The target is the nucleotidyltransferase domain-containing protein from Parashewanella, and the binder is a nanobody; residues are numbered sequentially along each chain shown.

Target sequence: MIEIRKKDLLTIKHIAANTLIDGSKLWAYGSRVKGTSYEASDLDLVIITPKGKVNDIVDFREKLQESTLPILVQAYGWEYLPEHFKASIKTCYEEILF

Starting binder sequence: QVQLQESGGGLVQAGGSLRLSCAASGSTSGIISMGWYRQAPGKEREFVAGILRAGFTAYADSVKGRFTISRDNDTVYLQMNSLKPEDTAVYYCAADVLIGRRDGETEEYWGQGTQVTVSS

Here is the predicted structure of the unmutated complex.
């Protein structure tokens, strides 16, 4: 489970639904999933774009930043990441359904 | 265009410590990750440690508990403790830089390498 207010999670889901292409996945990882977060901790997200499709990752990041969220959300495309980060994230993540 | 400059390598006895630095310069705002790789003679280059701009870290199993990666702005550090002769290698800094708006639009940059030699 993700250590975040339900209200903020709903905001993230709304932005994802209105910004990311159908079939995209959104994974949370890091301290808010590991249970080691505190109130000001960033929320770490990766965006998984369906094969053969395209997302504007910068647009998604900008929409999160311009939102009413009270915490910083760090979002990266999955294919930005070197393989060893992918391996580490796969050991402890939570999918955000939207 | 990103330039990476490693420093801090040298000769150290087994059990000793070294601290490597990698300073990034140029168009650094697009850097999404930095990390260290190493290559011993006759072996393939292997991942050592990496850090995302957001602070998330990853380590090779062979160095977990002995090496610590950290970042201060555009400089990344690798603290290497409890060094073993098998850690002897050229250590390379690498950075992944965002070059577009779409997933997978990144470019990889490498430093020249710094030699680490661990004597028994």
């Amino acid at each position: 489970m993700i250590e975040i207010r339900k209200k903020d999670l709903l905001t993230i889901k709304h932005i994802a639904a209105n910004t990311l292409i159908d079939g995209s996945k959104l994974w949370a990882y890091g301290s808010r999933v590991k249970g080691t977060s505190y109130e000001a901790s960033d929320l770490d997200l990766v965006i998984i774009t369906p094969k053969g499709k395209v997302n504007d990752i910068v647009d998604f990041r900008e929409k999160l930043q311009e939102s009413t969220l009270p915490i910083l959300v760090q979002a990266y495309g999955w294919e930005y990441l070197p393989e060893h980060f992918k391996a580490s994230i796969k050991t402890c993540y939570e999918e955000i359904l939207f | 265009q990103v330039q990476l400059q490693e420093s801090g390598g040298g000769l150290v006895q087994a059990g000793g410590s070294l601290r490597l630095s990698c300073a990034a310069s140029g168009s650094t705002s697009g850097i999404i990750s930095m990390g260290w790789y190493r290559q011993a003679p006759g072996k393939e280059r292997e991942f050592v440690a990496g850090i995302l701009r957001a602070g998330f870290t990853a380590y090779a199993d062979s160095v977990k508990g002995r090496f610590t990666i950290s970042r201060d702005n555009d400089t990344v550090y690798l603290q290497m403790n409890s060094l073993k002769p098998e850690d002897t290698a050229v250590y390379y800094c690498a950075a992944d830089v965002l070059i577009g708006r779409r997933d997978g639009e990144t470019e990889e940059y490498w430093g020249q390498g710094t030699q680490v030699t661990v004597s028994s």

The structures and the effects on binding described here are all computed, expectations of a structure prediction model rather than measurements, and real binding may differ.

The first candidate carries Leu52→Ser, Asp96→Phe and Asp103→Tyr, and it comes out far behind the starting design in the prediction. In the starting design, Leu52 in CDR2 rests against the target's Leu81 and Phe85. Asp96 in CDR3 only grazes Pro82, while Asp103, also in CDR3, lies against Ile57, Gly77 and Glu79 and its side chain hydrogen-bonds to the backbone of Trp78, Glu79 and Tyr80. The model finds no dependable placement for the edited binder, so no new contacts can be read. Serine is probably too small and polar to replace leucine's greasy contact, though the edits cannot be judged separately. The starting design remains the working design.

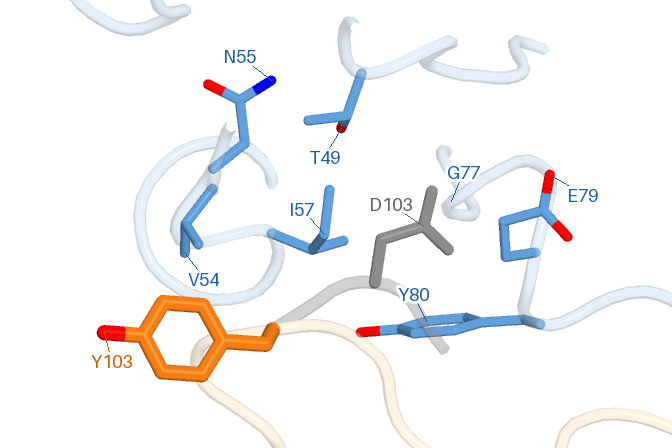
Close-up of Asp103→Tyr, with the variant laid onto the earlier design's pose: old side chain gray, new one orange, and target residues including Ile57, Gly77, Glu79 and Tyr80 blue. Throughout, dashed lines are the polar contacts of just the one model drawn; the discussion ignores those that don't recur across predictions.

The next candidate combines Phe56→Ala, Leu98→Ile and Arg101→Tyr, and is a far poorer predicted binder. Phe56 in CDR2 reaches the target's Tyr29, Gly30, Phe85, Ser88 and Ile89. In CDR3, Leu98 leans on Tyr80, and Arg101 contacts Asp56 and Val58, forms a salt bridge with Asp56 and pairs backbone to backbone with Ile57. Again the variant's position on the target is too uncertain to compare contacts. A likely factor is that tyrosine, being neutral, cannot replace arginine's salt bridge, but the three edits are not separated. The working design is unchanged.

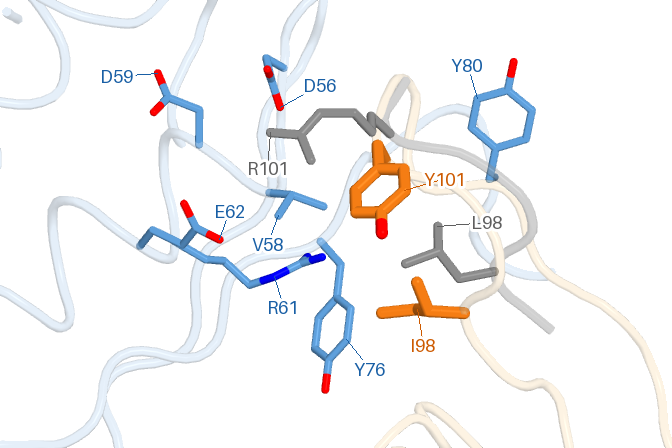
Close-up of Arg101→Tyr and Leu98→Ile, with target residues including Asp56, Val58 and Tyr80.

Gly50→Phe is tried alone, and it is predicted to diminish binding greatly. Gly50, in CDR2, makes only slight contact with the target's Phe85. With phenylalanine there, the model no longer settles on a binding position. Glycine has no side chain, so the probable problem is bulk where little room exists. The edit is dropped.

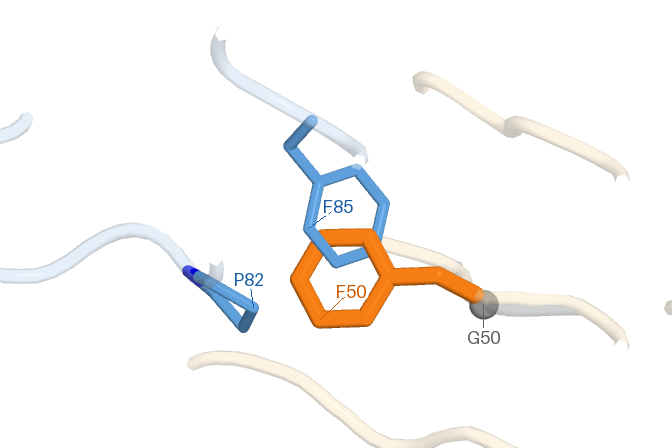
Close-up of Gly50→Phe, with the variant laid onto the earlier design's pose, showing target residues Pro82 and Phe85.

Ala54→Ser, another single edit, comes out ahead in the prediction. Ala54 in CDR2 touches the target's Gln74 and Tyr76, and its backbone hydrogen-bonds to Tyr76. Ser54 keeps the contact with Gln74 and gains a hydrogen bond to Asp44, while the listed contacts with Tyr76 disappear. Serine's small polar side chain plausibly suits the charged Asp44 better than alanine does. Ser54 joins the working design.

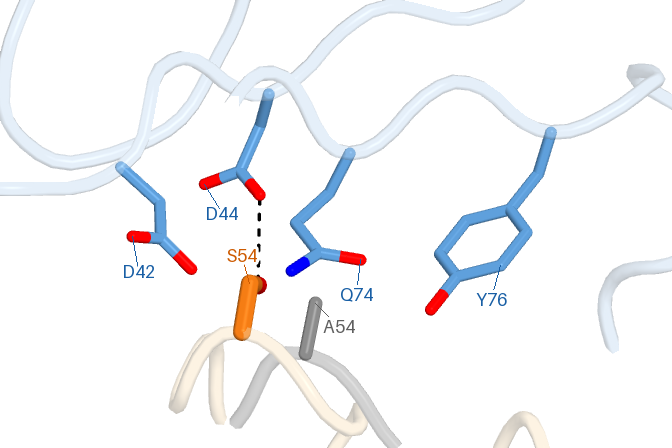
Close-up of Ala54→Ser, with target residues Asp42, Asp44, Gln74 and Tyr76.

On that background, a candidate with Phe56→Met, Arg102→Ser and Asp103→Ile shows a large predicted loss. The residues replaced are Phe56, with its broad contact from Tyr29 to Ile89; Arg102 in CDR3, which lies along Val54; and Asp103, with its hydrogen bonds to the target backbone. No reliable pose emerges for the variant. Isoleucine's side chain cannot form hydrogen bonds, which may contribute, but the blame cannot be divided among the edits. None is kept.

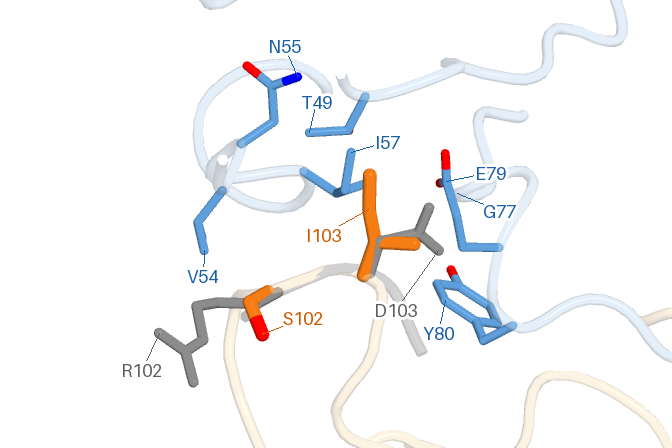
Close-up of Asp103→Ile and Arg102→Ser, with target residues including Val54, Ile57, Gly77, Glu79 and Tyr80.

Gly104→Tyr, made alone, gives a poorer predicted binder, though the loss is not among the largest. Gly104 in CDR3 only skims the target's Glu79 and Tyr80, and Tyr104 does little more, lightly meeting Tyr80. The larger change is next door: Asp103 gives up its contacts with Gly77 and Glu79 and its hydrogen bond to the backbone of Glu79, and now sits near that residue's like charge. The added bulk may be what displaces Asp103. Glycine stays at 104 in the working design.

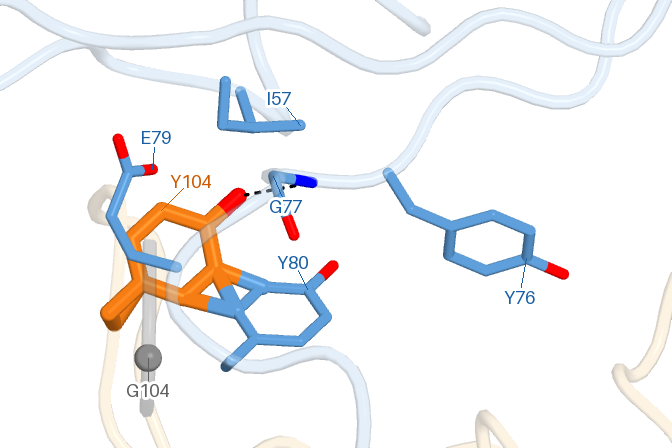
Close-up of Gly104→Tyr, with target residues Ile57, Tyr76, Gly77, Glu79 and Tyr80.

Arg53→Ile together with Arg102→Asp falls far behind in the prediction. Arg53 in CDR2 has only passing contact with the target's Tyr76, and Ile53 makes a firmer one. Asp102, however, loses Val54 and merely brushes Tyr80. Elsewhere, Leu52 leaves Tyr29, Arg101 loses its backbone pairing with Ile57, and Asp103 leaves Gly77. Placing a negative charge near the target's Asp56 is a plausible cause, though the pair is untested singly. The working design stands.

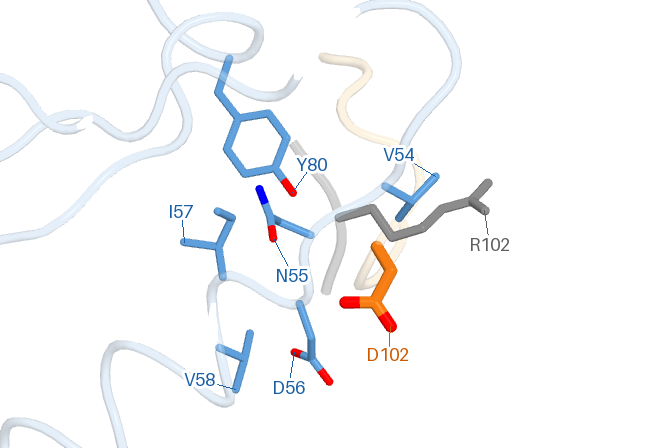
Close-up of Arg102→Asp, with target residues including Val54, Asp56, Ile57 and Tyr80.

Leu52→Val with Arg102→Leu is likewise predicted to diminish binding by a wide margin. In the working design Leu52 meets the target's Tyr29, Leu81 and Phe85, and Arg102 lies against Val54. The variant has no trustworthy pose, so its contacts stay unknown. Valine is shorter than leucine and may not fill the same space, but the loss of arginine's charge could matter as well. Both edits are set aside.

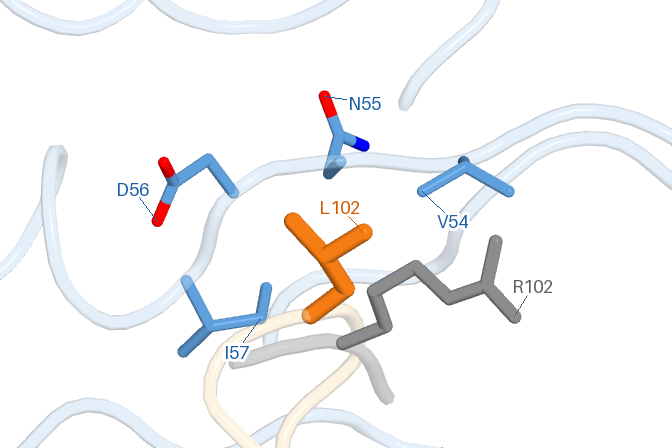
Close-up of Arg102→Leu, with target residues Val54, Asn55, Asp56 and Ile57.

A candidate joining Ser54→Tyr and Asp103→Ile is a far poorer predicted binder. Tyr54 covers the target's Gln74 and Tyr76 but loses the hydrogen bond to Asp44. Ile103 moves onto Val54 and keeps only a hydrogen bond from its own backbone to Tyr80, in place of the side-chain bonds made by aspartate. Leu52 also loses Tyr29, and Arg101 loses its packing against Asp56 and its backbone pairing with Ile57. The lost polar contacts probably outweigh the added surface, with neither edit isolated. Nothing is carried forward.

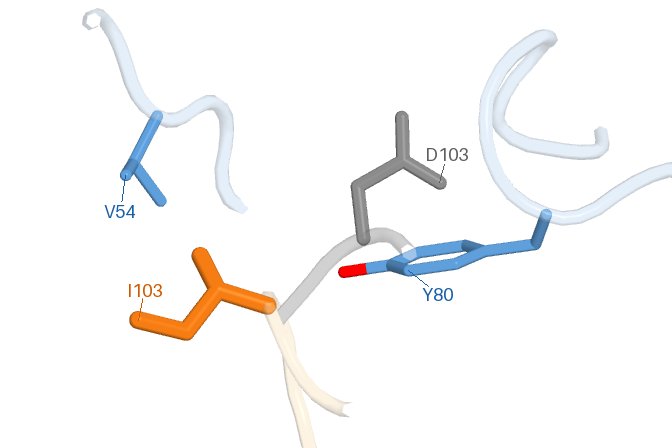
Close-up of Asp103→Ile, with the old binder laid onto the new pose, showing target residues Val54 and Tyr80.

Arg53→Trp and Ala58→Val, made together, bring a predicted gain. Trp53 touches the target's Tyr76 as lightly as Arg53 did. In CDR2, position 58 changes more: Ala58 meets Phe85, whereas Val58 meets His84, Phe85 and Ser88. Leu52 now reaches Tyr76, and Ser54 adds contact and a backbone hydrogen bond to that same tyrosine. Valine's larger nonpolar side chain offers a reasonable explanation, but the share due to Trp53 is unknown. Both edits enter the working design.

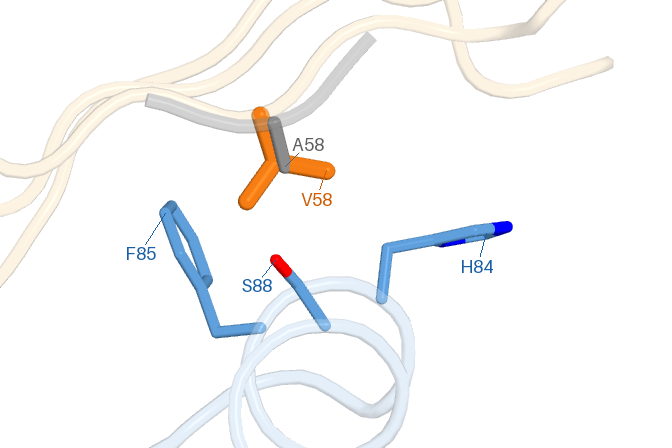
Close-up of Ala58→Val, with target residues His84, Phe85 and Ser88.

Ser54→Arg, Leu98→Gln and Gly100→Ala together produce a large predicted loss. Arg54 hydrogen-bonds to the target's Gln74 but gives up Tyr76. Gln98 leaves Tyr80 for faint contact with Val58 and Arg61, and Ala100, in CDR3, loses even glycine's slight touch on Val58. Arg101 gains a salt bridge with Glu62 yet loses its backbone pairing with Ile57; Leu52 leaves Leu81, and Asp96 leaves Pro82. Exchanging greasy Leu98 for polar glutamine beside Tyr80 may be costly, though the edits arrive together. The working design is kept.

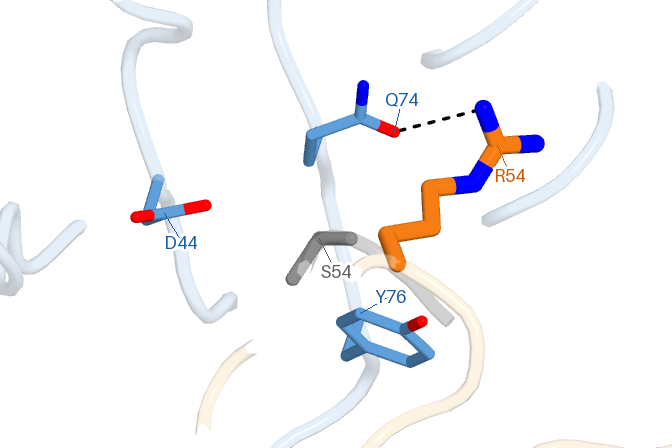
Close-up of Ser54→Arg, with target residues Asp44, Gln74 and Tyr76.

Asp96→His and Thr106→Pro yield a plainly poorer predicted binder. His96 retains Asp96's contact with the target's Pro82. Thr106, at the far end of CDR3, rests on Tyr80, and Pro106 only grazes it. Arg101 also loses its backbone pairings with Ile57 and Val58, and Asp103 leaves Gly77. The weaker contact at 106 may play a part, but these data cannot apportion the loss. Neither edit is retained.

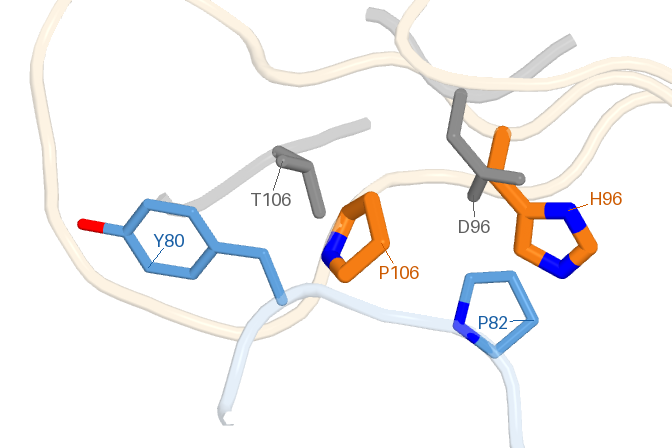
Close-up of Asp96→His and Thr106→Pro, with target residues Tyr80 and Pro82.

Ile32→Phe, Arg102→Lys and Gly104→Tyr, taken together, are predicted to boost binding. In CDR1, Ile32 touches the target's Tyr76 and Tyr80, while Phe32 shifts to Tyr80, Leu81 and Pro82. Lys102 keeps Val54 and adds Asp56. Tyr104 now hydrogen-bonds to Thr49 and lies against Ile57, Glu79 and Tyr80, far more than it achieved alone, and Trp53 gains a backbone hydrogen bond to Tyr76. Against this, Leu52 loses Leu81, Asp96 loses Pro82 and Arg101 loses its backbone pairing with Ile57. The larger aromatic surface probably helps, though no single edit earns the credit. All three are carried forward.

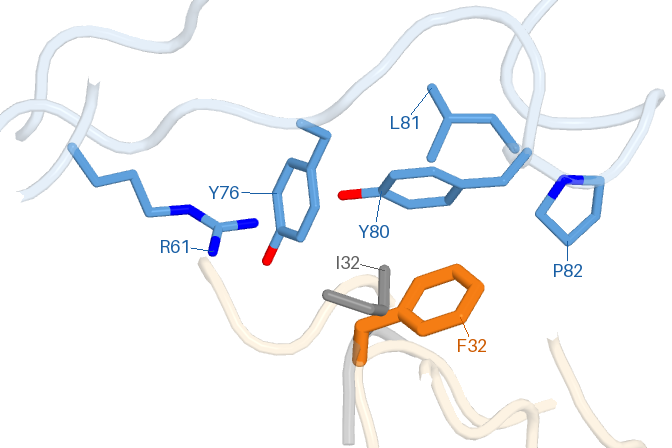
Close-up of Ile32→Phe, with target residues Arg61, Tyr76, Tyr80, Leu81 and Pro82.

Ile51→Pro with Tyr104→Ser comes out far behind the new working design. Position 51, in CDR2, has only marginal contact with the target's Phe85 before and after. Ser104 loses Thr49, Ile57 and Glu79, leaving a faint touch on Tyr80; Asp103 picks up Ile57, and Phe32 leaves Pro82. Serine is likely too small to span what tyrosine covers, although the proline could also do harm. Both edits are rejected.

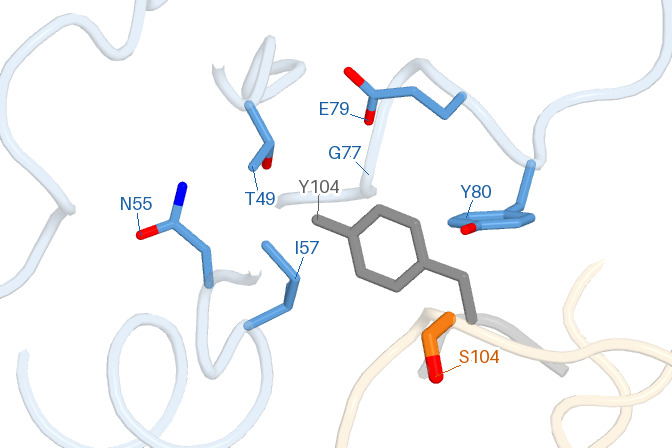
Close-up of Tyr104→Ser, with target residues including Thr49, Ile57, Glu79 and Tyr80.

Leu52→Ile, a single edit, is a poorer predicted binder, by a plain rather than a large margin. Ile52 keeps the target's Tyr76 and Phe85 and even adds Tyr29. Ser54 gains a hydrogen bond to Asp44 and Tyr104 gains Val54, but Phe32 loses Pro82, Trp53 loses its backbone hydrogen bond to Tyr76, and Tyr104 loses Glu79. With gains and losses so mixed, the contacts do not clearly explain the result. Leucine stays.

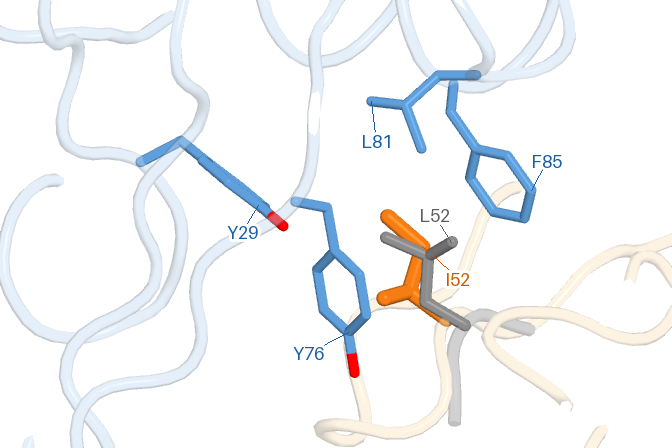
Close-up of Leu52→Ile, with target residues Tyr29, Tyr76, Leu81 and Phe85.

Phe32→Asp, Leu52→Asp and Arg101→Leu together cause a large predicted loss. They replace the aromatic contact with the target's Tyr80, Leu81 and Pro82, the leucine against Tyr76 and Phe85, and the salt bridge to Asp56. The model cannot place the variant with any assurance. Charged aspartates are poorly suited to such greasy surroundings, a likely but unseparated cause. The working design holds.

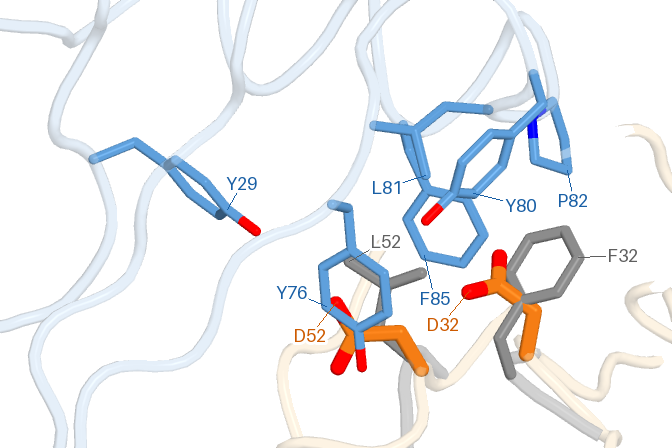
Close-up of Phe32→Asp and Leu52→Asp, with the variant laid onto the earlier design's pose, showing target residues including Tyr76, Tyr80, Leu81, Pro82 and Phe85.

Gly50→Asn, Ser54→Ala and Val58→Ser also make a far poorer predicted binder. Before the change, Gly50 just reaches the target's His84 and Phe85, Ser54 meets Gln74 and Tyr76, and Val58 covers His84, Phe85 and Ser88. Afterwards no pose is firm enough to interpret. Serine at 58 is smaller and more polar than valine, a plausible weakness, but the combination hides each edit's share. All three are discarded.

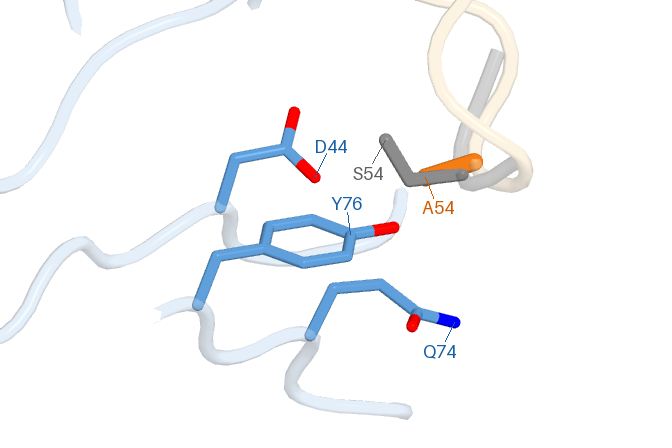
Close-up of Ser54→Ala, with target residues Asp44, Gln74 and Tyr76.

The best design overall is therefore the one carrying Ile32→Phe, Arg53→Trp, Ala54→Ser, Ala58→Val, Arg102→Lys and Gly104→Tyr, a large predicted gain over the start.

Final binder sequence: QVQLQESGGGLVQAGGSLRLSCAASGSTSGIFSMGWYRQAPGKEREFVAGILWSGFTVYADSVKGRFTISRDNDTVYLQMNSLKPEDTAVYYCAADVLIGRKDYETEEYWGQGTQVTVSS

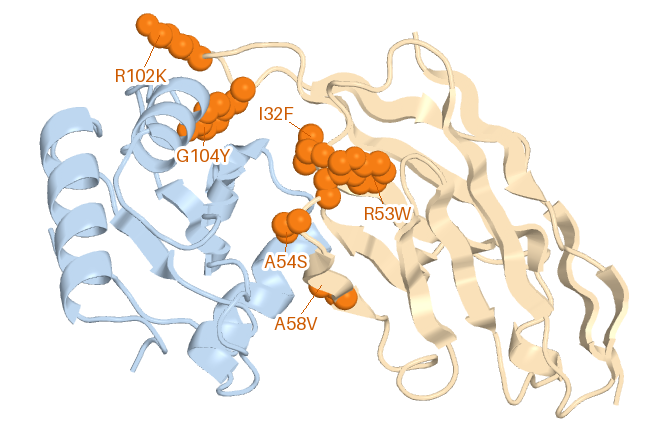
The whole final complex, with the target pale blue, the binder pale orange and the side chains that differ from the start shown as orange spheres.

For this target, the predictions favor a greasy, partly aromatic binder surface flanked by a few well-placed polar and charged groups. Around the target's Tyr76, Tyr80, Leu81 and Phe85, they favor Phe32, Leu52, Phe56, Val58 and Leu98. Leu52 has the firmest support, since even isoleucine alone does worse; replacements at 56 and 98 fail only in combinations. Position 54 favors small, polar serine: it beats alanine in a direct test, while tyrosine and arginine appear only in losing groups. Position 50 should stay glycine, as phenylalanine alone is very costly.

Near the target's Asp56, the predictions favor positive charge, with Arg101 forming the salt bridge and arginine or lysine at 102; neutral or acidic replacements there always belong to losing candidates. Tyr104 is worth having only in the right company: alone it does worse, but alongside Phe32 and Lys102 it belongs to a gain. Asp103 deserves caution, because tyrosine and isoleucine there occur only in large losses, always with other edits. The main things to avoid are bulk at 50, acidic side chains at 32, 52 or 102, and the loss of Arg101's charge, with the doubt that all but the first were tested only in combination.